Q: The target is dTDP-4-dehydrorhamnose 3,5-epimerase from Acidimicrobiia: MKATRSDAAGFAEVHEAYFSRVDPDAVRAWKRHSEMTVNVVVPVGHVRFVVAVDDETFQEFDLGPEHDYGRLTIEPGIWFGFKGGEEGGLVLNLANILHRPDEADGAELEHFDYIW

The starting antibody Fv, numbered sequentially along its heavy (H:) and light (L:) chains, is: VH: QVQLQQSDAELVKPGASVKISCKASGYSKDGYFIHWVKQKPEQGLEWIGYIKMLTGDTKYNEKFKGKATLTADKSSSTAYMQLNSLTSEDSAVYFCKMGQYPYWGQGTTLTVSS VL: DIVMTQSQKFMSTSLGNRVSVTCKASQNINNLLAWFQQKPGQSPKTLIYSASKRFSGVPDRFTGSGSGTDFTLTINNVQSEDLAEYFCQQQKTSPRTFGGGTKLEIK

The predicted pose of the binder on its target:
């Protein structure tokens, strides 16, 4: 299972790579980066990523080896969240910047009209 | 318990305007959406639009643009729908609902009669 | 606009039976579909969201299934209080259109 390729759509140079464990059914939303291009894969388990197109329109990505394995790119300025599947999952983030607290925003679950 | 309480039934003449209210109680957060739905007898349900309580941002079904105007008073947790230039086609029961949750208002019957 | 079609406007059944209410979307809506129950003289109640997930307090005899364009609400062991009209609604994009409804009668 490949994580990233320099010739693939959405590629950004990796400056920091890290794993995040998502517990079964755990919801983490909503987040937006002003500078980071988010590139994620789910090599273990299942994690649903949800990208908010607007307040009521969403794109859902069910990532995992037994689901739709692939690298999801989320451009700067886009709100997203994620939920662990029944088994939970492991997320690898291939960030194109080092972490900086002042480039990310958070919002409460109610910020978008999405039912988790 | 969360409740959505709507204003009383209205009987109005063609050409008038009416403002229907929807007050939320028993819910501590203020970022939720209020959706409005129209139901005519023997006809299905029509989605009118929503208002985001925190910001006042709205989205309308194109069919109801110009007919309906959605507003909110965040301090009183009350959403409003104004219906303009009323005709007999506007006679219906109007519901509000909280977008992310299973809470519906009791409905407000609007009768437009000459 | 996405057209939601409930091909059966009217259904009749007996207590204890299983019934299925169908809903078809004119284009792919993933699993972004809700089912509502409306009893005579009442406001609608949300039964199912995300095609298959029950809201808290909804009896487990109500199950939702399907994805893409074809969806089904199944009511097992029909009870007398299930006399109602059932509507689907797509929640993928504006306008959030409803199906025409299916009225369930209990013999």
């Amino acid at each position: 299972m490949k994580a990233t390729r320099s010739d693939a759509a959405g590629f950004a140079e990796v400056h920091e790579a890290y794993f995040s464990r998502v517990d079964p059914d755990a919801v983490r939303a909503w987040k937006r980066h002003s500078e980071m291009t988010v590139n994620v894969v789910v090599p273990v388990g299942h994690v649903r990523f949800v990208v908010a197109v607007d307040d009521e329109t969403f794109q859902e990505f069910d990532l995992g080896p037994e689901h739709d394995y692939g690298r999801l790119t989320i451009e700067p300025g886009i709100w997203f969240g994620f939920k662990g599947g029944e088994e939970g999952g492991l997320v690898l983030n291939l960030a194109n910047i080092l972490h900086r607290p002042d480039e990310a925003d958070g919002a409460e679950l109610e910020h978008f009209d999405y039912i988790w | 318990q969360v409740q959505l309480q709507q204003s009383d039934a209205e009987l109005v003449k063609p050409g008038a305007s009416v403002k229907i209210s929807c007050k939320a109680s028993g819910y501590s957060k203020d970022g939720y959406f209020i959706h409005w739905v129209k139901q005519k007898p023997e006809q299905g349900l029509e989605w009118i639009g929503y208002i985001k309580m925190l910001t006042g941002d709205t989205k309308y079904n194109e069919k109801f643009k110009g007919k309906a105007t959605l507003t909110a008073d965040k301090s009183s947790s009350t959403a409003y729908m104004q219906l303009n230039s009323l005709t007999s086609e506007d006679s219906a029961v109007y519901f509000c609902k909280m977008g992310q949750y299973p809470y519906w208002g009791q409905g407000t019957t609007l009768t437009v009669s000459s | 606009d996405i057209v939601m079609t409930q091909s059966q406007k009217f259904m009749s059944t007996s207590l204890g039976n299983r019934v299925s209410v169908t809903c078809k979307a004119s284009q792919n809506i993933n699993n972004l579909l809700a089912w509502f129950q409306q009893k005579p003289g009442q406001s609608p109640k949300t039964l199912i969201y995300s095609a298959s997930k029950r809201f808290s307090g909804v009896p487990d005899r109500f199950t939702g299934s399907g994805s893409g364009t074809d969806f089904t609400l199944t009511i097992n062991n029909v009870q007398s209080e299930d006399l109602a009209e059932y509507f689907c609604q797509q929640q993928k994009t504006s306008p959030r259109t409803f199906g025409g409804g299916t009225k369930l009668e209990i013999k």

A: Every structure and binding effect described here is a computational prediction, not a measurement.

Q: Does binding get worse or better with asparagine in place of H:Gln100, arginine in place of H:Tyr101 and phenylalanine in place of L:Tyr49?

A: Better, by prediction, so this variant becomes the parent. The start has no reliable pose for comparison. Now, in CDR-H3, H:Asn100 hydrogen-bonds with target Asp113 and H:Arg101 forms a salt bridge to it. Both join the framework's L:Phe49 against target Ile115. No swap can be credited alone.

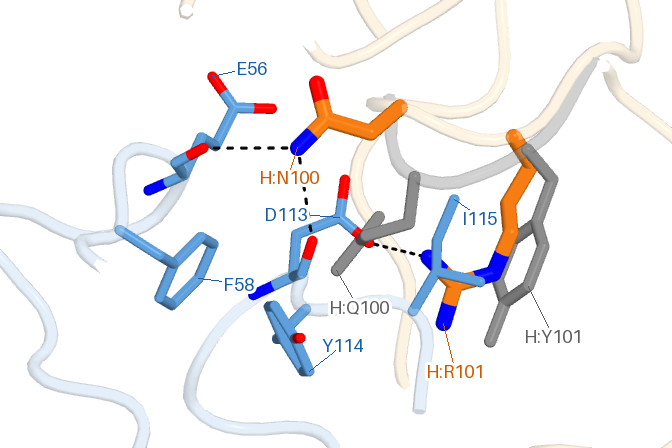
Asparagine at H:100 and arginine at H:101 near target Asp113 and Ile115, with the old binder overlaid on the new pose (old side chains gray, new orange, target blue). The close-ups each come from a single predicted structure, whose polar contacts are dashed; the text counts only contacts that most of the models share.

Q: Does arginine in place of L:Lys53 make the binder less effective?

A: No, it is predicted to be about equally effective, and the parent stays. This CDR-L2 arginine adds hydrogen bonds to the backbone of target Ile115 and Trp116. Like lysine, though, it puts positive charge near target Arg48, which may limit the benefit.

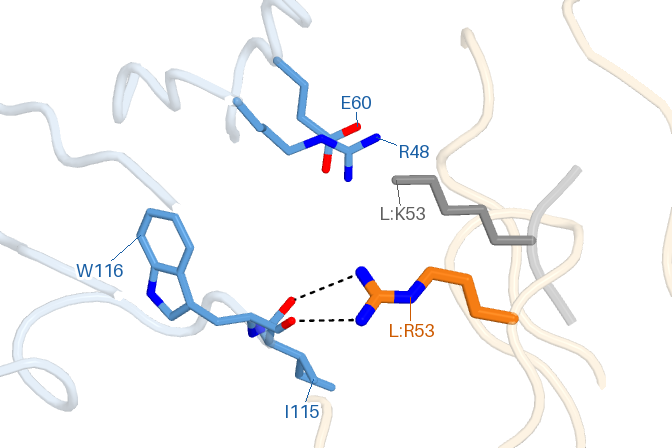
Arginine at L:53 with target Arg48, Ile115 and Trp116.

Q: Does glycine in place of L:Lys92 hurt or help?

A: It hurts predicted binding and is dropped. The CDR-L3 lysine only grazes target Thr57, yet the variant has no dependable pose. That contact hardly explains the loss; perhaps glycine loosens the loop.

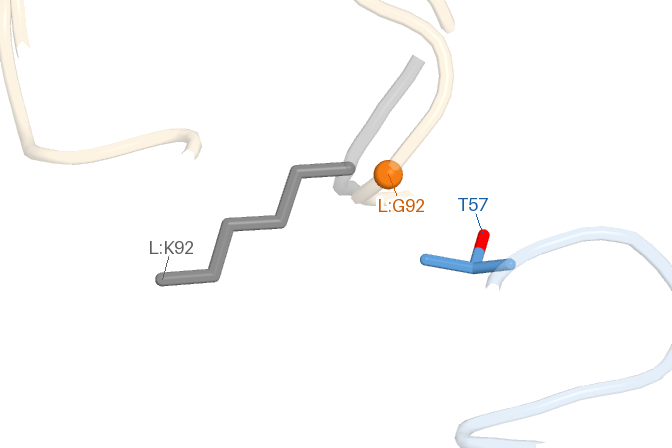
Glycine at L:92 near target Thr57, overlaid on the parent's pose.

Q: Would asparagine in place of L:Leu32, with arginine in place of L:Lys53, improve on the parent?

A: Yes, a predicted improvement, and both carry forward. In CDR-L1, leucine brushes target Thr57 and Phe58, and asparagine only Phe58, while neighboring L:Asn31 gains a hydrogen bond to target Glu60. L:Arg53 again reaches the target backbone, though H:Phe33 and H:His35 lose contact with target Glu56. Since arginine alone changes little, L:Asn32 probably matters, by itself or in partnership.

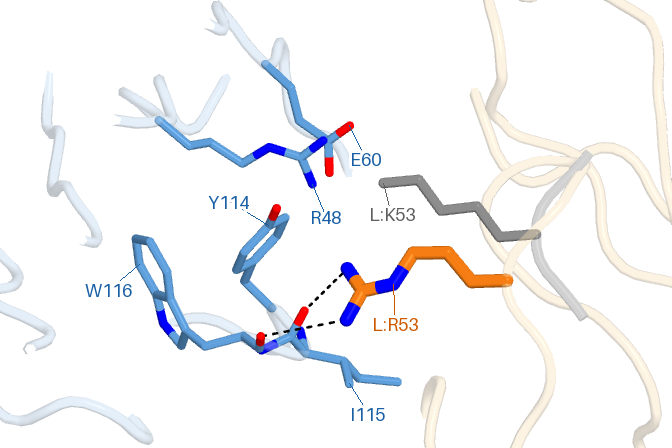
Arginine at L:53 with target Arg48, Glu60, Ile115 and Trp116.

Q: What happens to affinity with phenylalanine in place of H:Lys29, isoleucine in place of H:Tyr50 and alanine in place of L:Arg96?

A: Predicted affinity falls sharply, no convincing pose remains, and the parent stands. In the parent, H:Lys29 rests against target Glu110, while target Glu56 lies against H:Tyr50 and forms a salt bridge with L:Arg96. Stripping positive and polar groups from this acidic surface is a plausible cause.

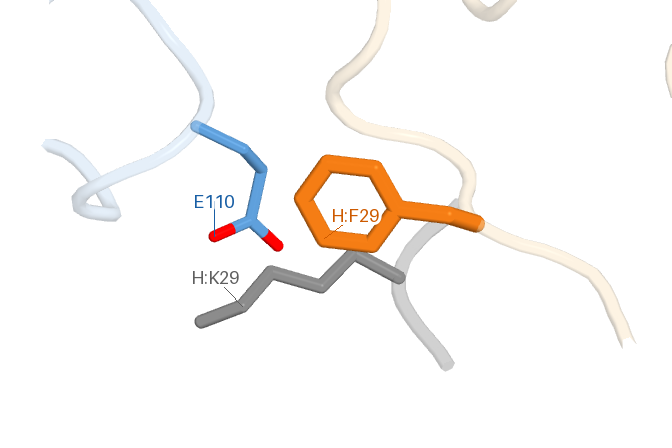
Phenylalanine at H:29 near target Glu110, overlaid on the parent's pose.

Q: Do leucine in place of L:Asn31 and serine in place of L:Asn32 disrupt association?

A: Yes, modelled association weakens, so neither is kept. The hydrogen bond to target Glu60 and the light touch on target Phe58 disappear, and neither new residue holds a steady contact. Leucine's side chain cannot donate a hydrogen bond, and serine may be too short.

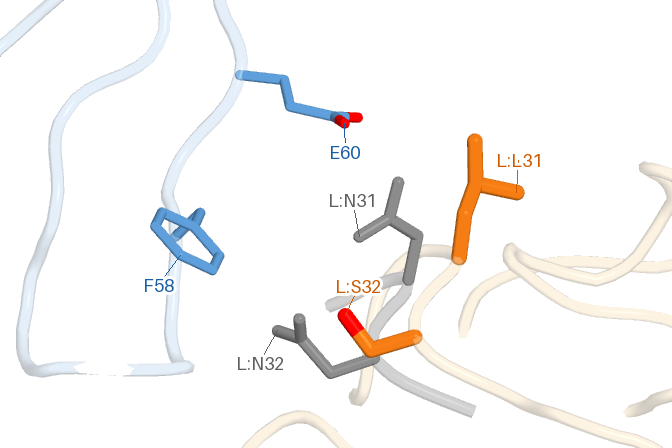
Leucine at L:31 and serine at L:32 with target Phe58 and Glu60.

Q: Is binding worse or better with leucine in place of L:Ser94?

A: Worse, by prediction, so serine stays. This CDR-L3 position trades a hydrogen bond to target Glu56 for a glancing contact with target Asp54, and H:Arg101 loses its bond to the backbone of target Tyr114. H:Phe33 and H:His35 regain Glu56, but apparently that cannot offset a greasy side chain among carboxylates.

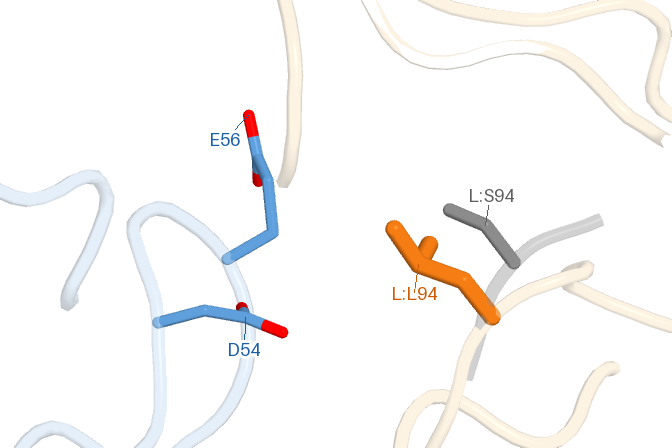
Leucine at L:94 with target Asp54 and Glu56.

Q: Is the binder less effective with arginine in place of H:Lys52, threonine in place of L:Ser52 and phenylalanine in place of L:Lys92?

A: No, computed binding is about equal, and the parent is unchanged. In CDR-H2, arginine preserves lysine's salt bridge to target Asp55 and its hydrogen bond to the backbone of target His111. Neither residue at L:52 steadily engages the target. L:Phe92 merely skims target Thr57, to which the parent's lysine hydrogen-bonds through its backbone.

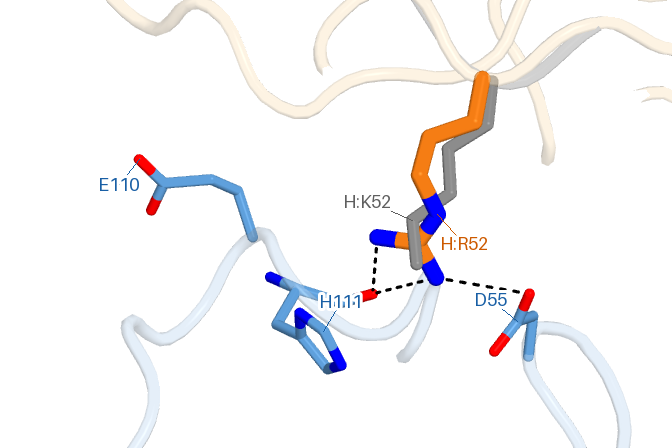
Arginine at H:52 with target Asp55 and His111.

Q: Do phenylalanine in place of H:Gly31, leucine in place of L:Asn32 and tyrosine in place of L:Lys92 hurt or help?

A: They hurt predicted binding and are discarded. Where glycine grazes target Glu110, H:Phe31 lies against target Asp55 and His111, but H:Lys52 loses its bond to the His111 backbone. L:Tyr92 gives up the backbone bond to target Thr57, and L:Leu32 makes only faint contacts. The added bulk seems a poor exchange for hydrogen bonds.

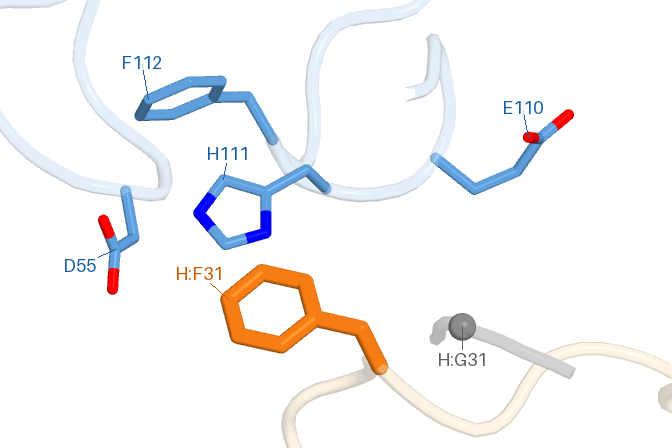
Phenylalanine at H:31 with target Asp55, Glu110 and His111.

Q: Would aspartate in place of H:Asn100 and tyrosine in place of L:Gln91 be an improvement?

A: No, a large predicted setback with no trustworthy pose, so the parent remains. H:Asn100 hydrogen-bonds with target Asp113, which aspartate would probably repel. L:Gln91 lightly touches target Glu56 and Thr57, where tyrosine might crowd the interface. Either swap could be responsible.

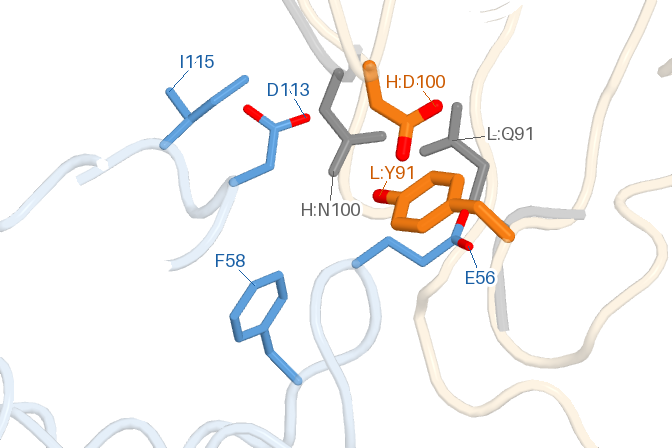
Aspartate at H:100 and tyrosine at L:91 near target Glu56 and Asp113, overlaid on the parent's pose.

Q: What happens to affinity with aspartate in place of H:Gly31, arginine in place of H:Lys52, phenylalanine in place of L:Lys92 and serine in place of L:Thr93?

A: Predicted affinity rises, making this the new parent. In CDR-H1, H:Asp31 meets target Glu110 more fully than glycine does, and H:Phe33 and H:His35 recover target Glu56. H:Arg52 keeps the bridge to target Asp55, L:Phe92 again only skims target Thr57, and L:93 still has no lasting contact. The contacts leave the cause unclear, especially since H:Asp31 brings like charges together.

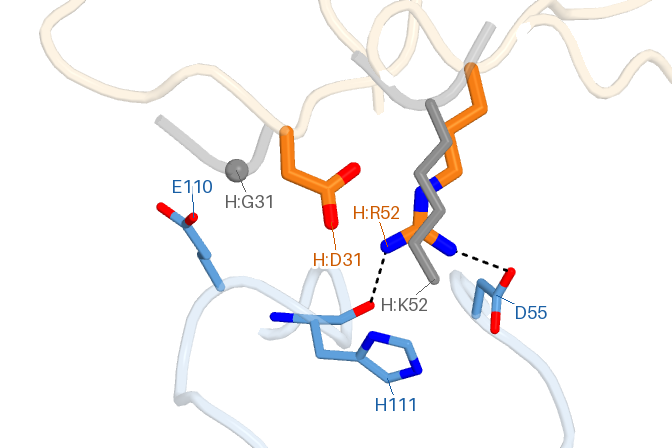
Arginine at H:52 and aspartate at H:31 with target Asp55, Glu110 and His111.

Q: Is association disrupted by lysine in place of H:Arg52, glutamine in place of H:Asn100 and leucine in place of L:Asn32?

A: Yes, severely in the prediction; these reversions leave no credible pose and are dropped. In the parent, H:Asn100 hydrogen-bonds to the backbone of target Glu56 and Asp113, and L:Asn32 to that of target Phe58. Lysine at H:52 makes the same polar contacts as arginine in earlier parents, so suspicion falls on losing the asparagines.

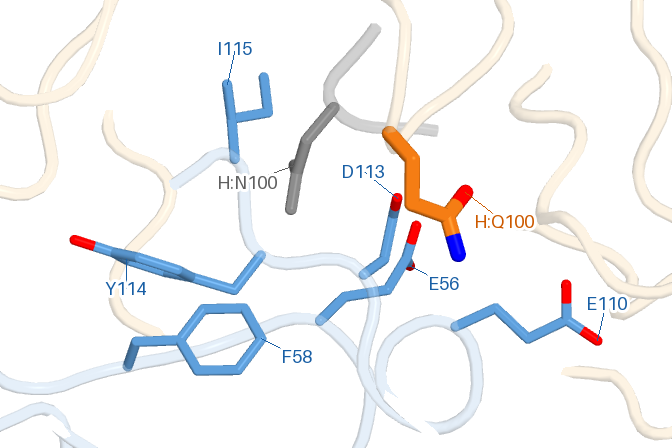
Glutamine at H:100 near target Glu56 and Asp113, overlaid on the parent's pose.

Q: Does binding get worse or better with asparagine in place of H:Phe33?

A: Better, the prediction says, and the swap is kept. The CDR-H1 ring simply leans on target Asp55, Glu56 and Asp113, whereas asparagine hydrogen-bonds to Asp55 and Glu56. H:Tyr50 also gains a hydrogen bond to Asp55, and L:Arg96 a salt bridge to Glu56. A small amide appears to suit this acidic loop and let its neighbors engage.

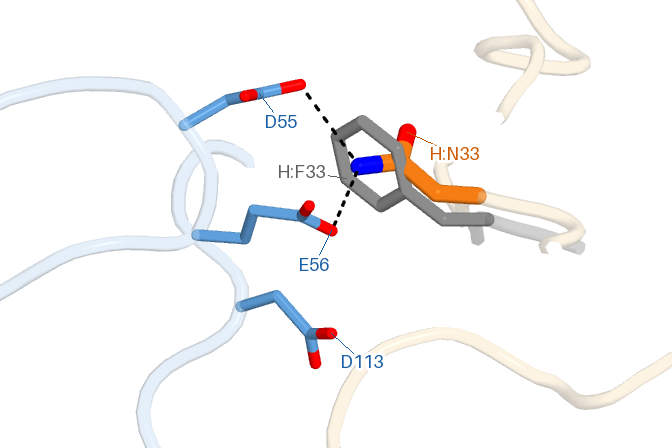
Asparagine at H:33 with target Asp55, Glu56 and Asp113.

Q: Does glutamate in place of L:Arg53 make the binder less effective?

A: Yes, far less by prediction, with no reliable pose, so arginine stays. Reversing the charge beside target Arg48 looks attractive, but glutamate cannot donate arginine's hydrogen bonds to the backbone of target Ile115 and Trp116. Lysine manages without those bonds, so the negative charge itself may be the trouble, perhaps because target Glu60 is nearby.

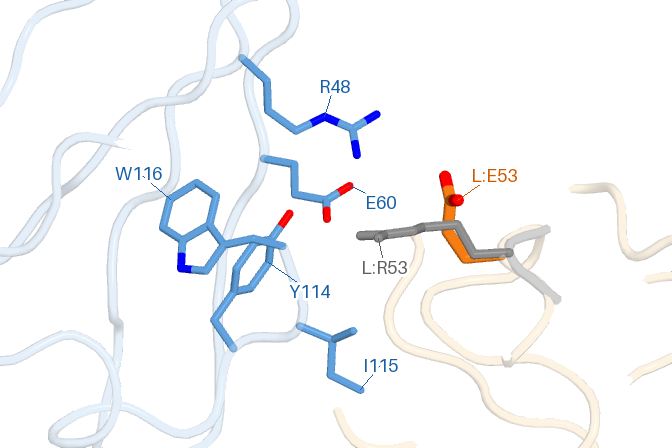
Glutamate at L:53 near target Arg48, Glu60, Ile115 and Trp116, overlaid on the parent's pose.

Q: Does glutamine in place of H:Asn33 hurt or help?

A: It hurts modelled binding, and asparagine is retained. Glutamine bonds only to the backbone of target Asp55. H:His35 and H:Asn100 lose hydrogen bonds to target Glu56, and H:Tyr50 to Asp55. New bonds from H:Arg52 to target His111 and L:Ser94 to Glu56 apparently fall short; the extra methylene probably upsets a close-fitting network.

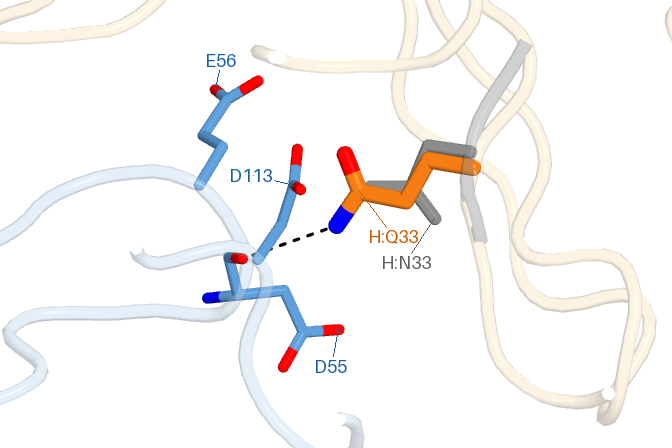
Glutamine at H:33 with target Asp55, Glu56 and Asp113.

Q: Which design comes out best overall?

A: The parent carrying H:Asn33, which has a confidently modelled interface and is predicted to bind far better than the start: VH: QVQLQQSDAELVKPGASVKISCKASGYSKDDYNIHWVKQKPEQGLEWIGYIRMLTGDTKYNEKFKGKATLTADKSSSTAYMQLNSLTSEDSAVYFCKMGNRPYWGQGTTLTVSS VL: DIVMTQSQKFMSTSLGNRVSVTCKASQNINNNLAWFQQKPGQSPKTLIFSASRRFSGVPDRFTGSGSGTDFTLTINNVQSEDLAEYFCQQQFSSPRTFGGGTKLEIK

It also retains H:Asp31, H:Arg52, H:Asn100, H:Arg101, L:Asn32, L:Phe49, L:Arg53, L:Phe92 and L:Ser93.

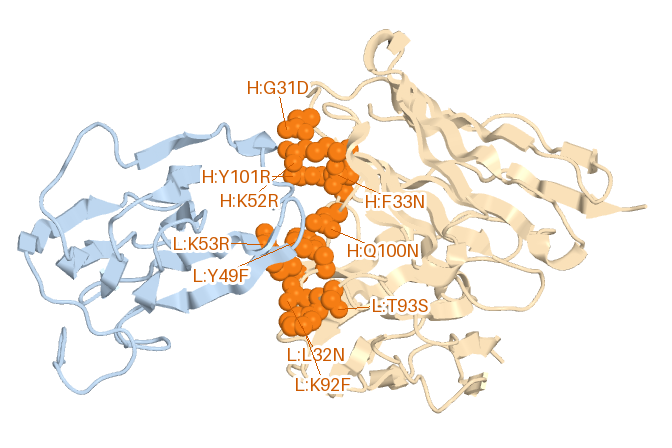
The whole final complex, with the target pale blue, the binder pale orange and side chains that differ from the start as orange spheres.

Q: What does this target want from a binder?

A: The predictions favor positive charges and hydrogen-bond donors facing its acidic loops. H:Lys59, H:Arg52, L:Arg96 and H:Arg101 pair with target Asp54, Asp55, Glu56 and Asp113, respectively. Short amides at H:33 and H:100 fill out that network alongside H:His35 and H:Tyr50. Asparagines are also favored at L:31 and L:32, near target Glu60 and Phe58. Hydrophobic packing suits target Ile115, which meets L:Phe49 and L:Phe55 while L:Arg53 bonds to its backbone.

The predictions disfavor phenylalanine or glutamine at H:33, glutamate at L:53, glycine at L:92 and leucine at L:94. Less certainly, because the swaps come in groups, they argue against replacing H:Asn100, putting leucine at L:31 or L:32, or removing the polar and basic side chains that face target Glu56 and Glu110.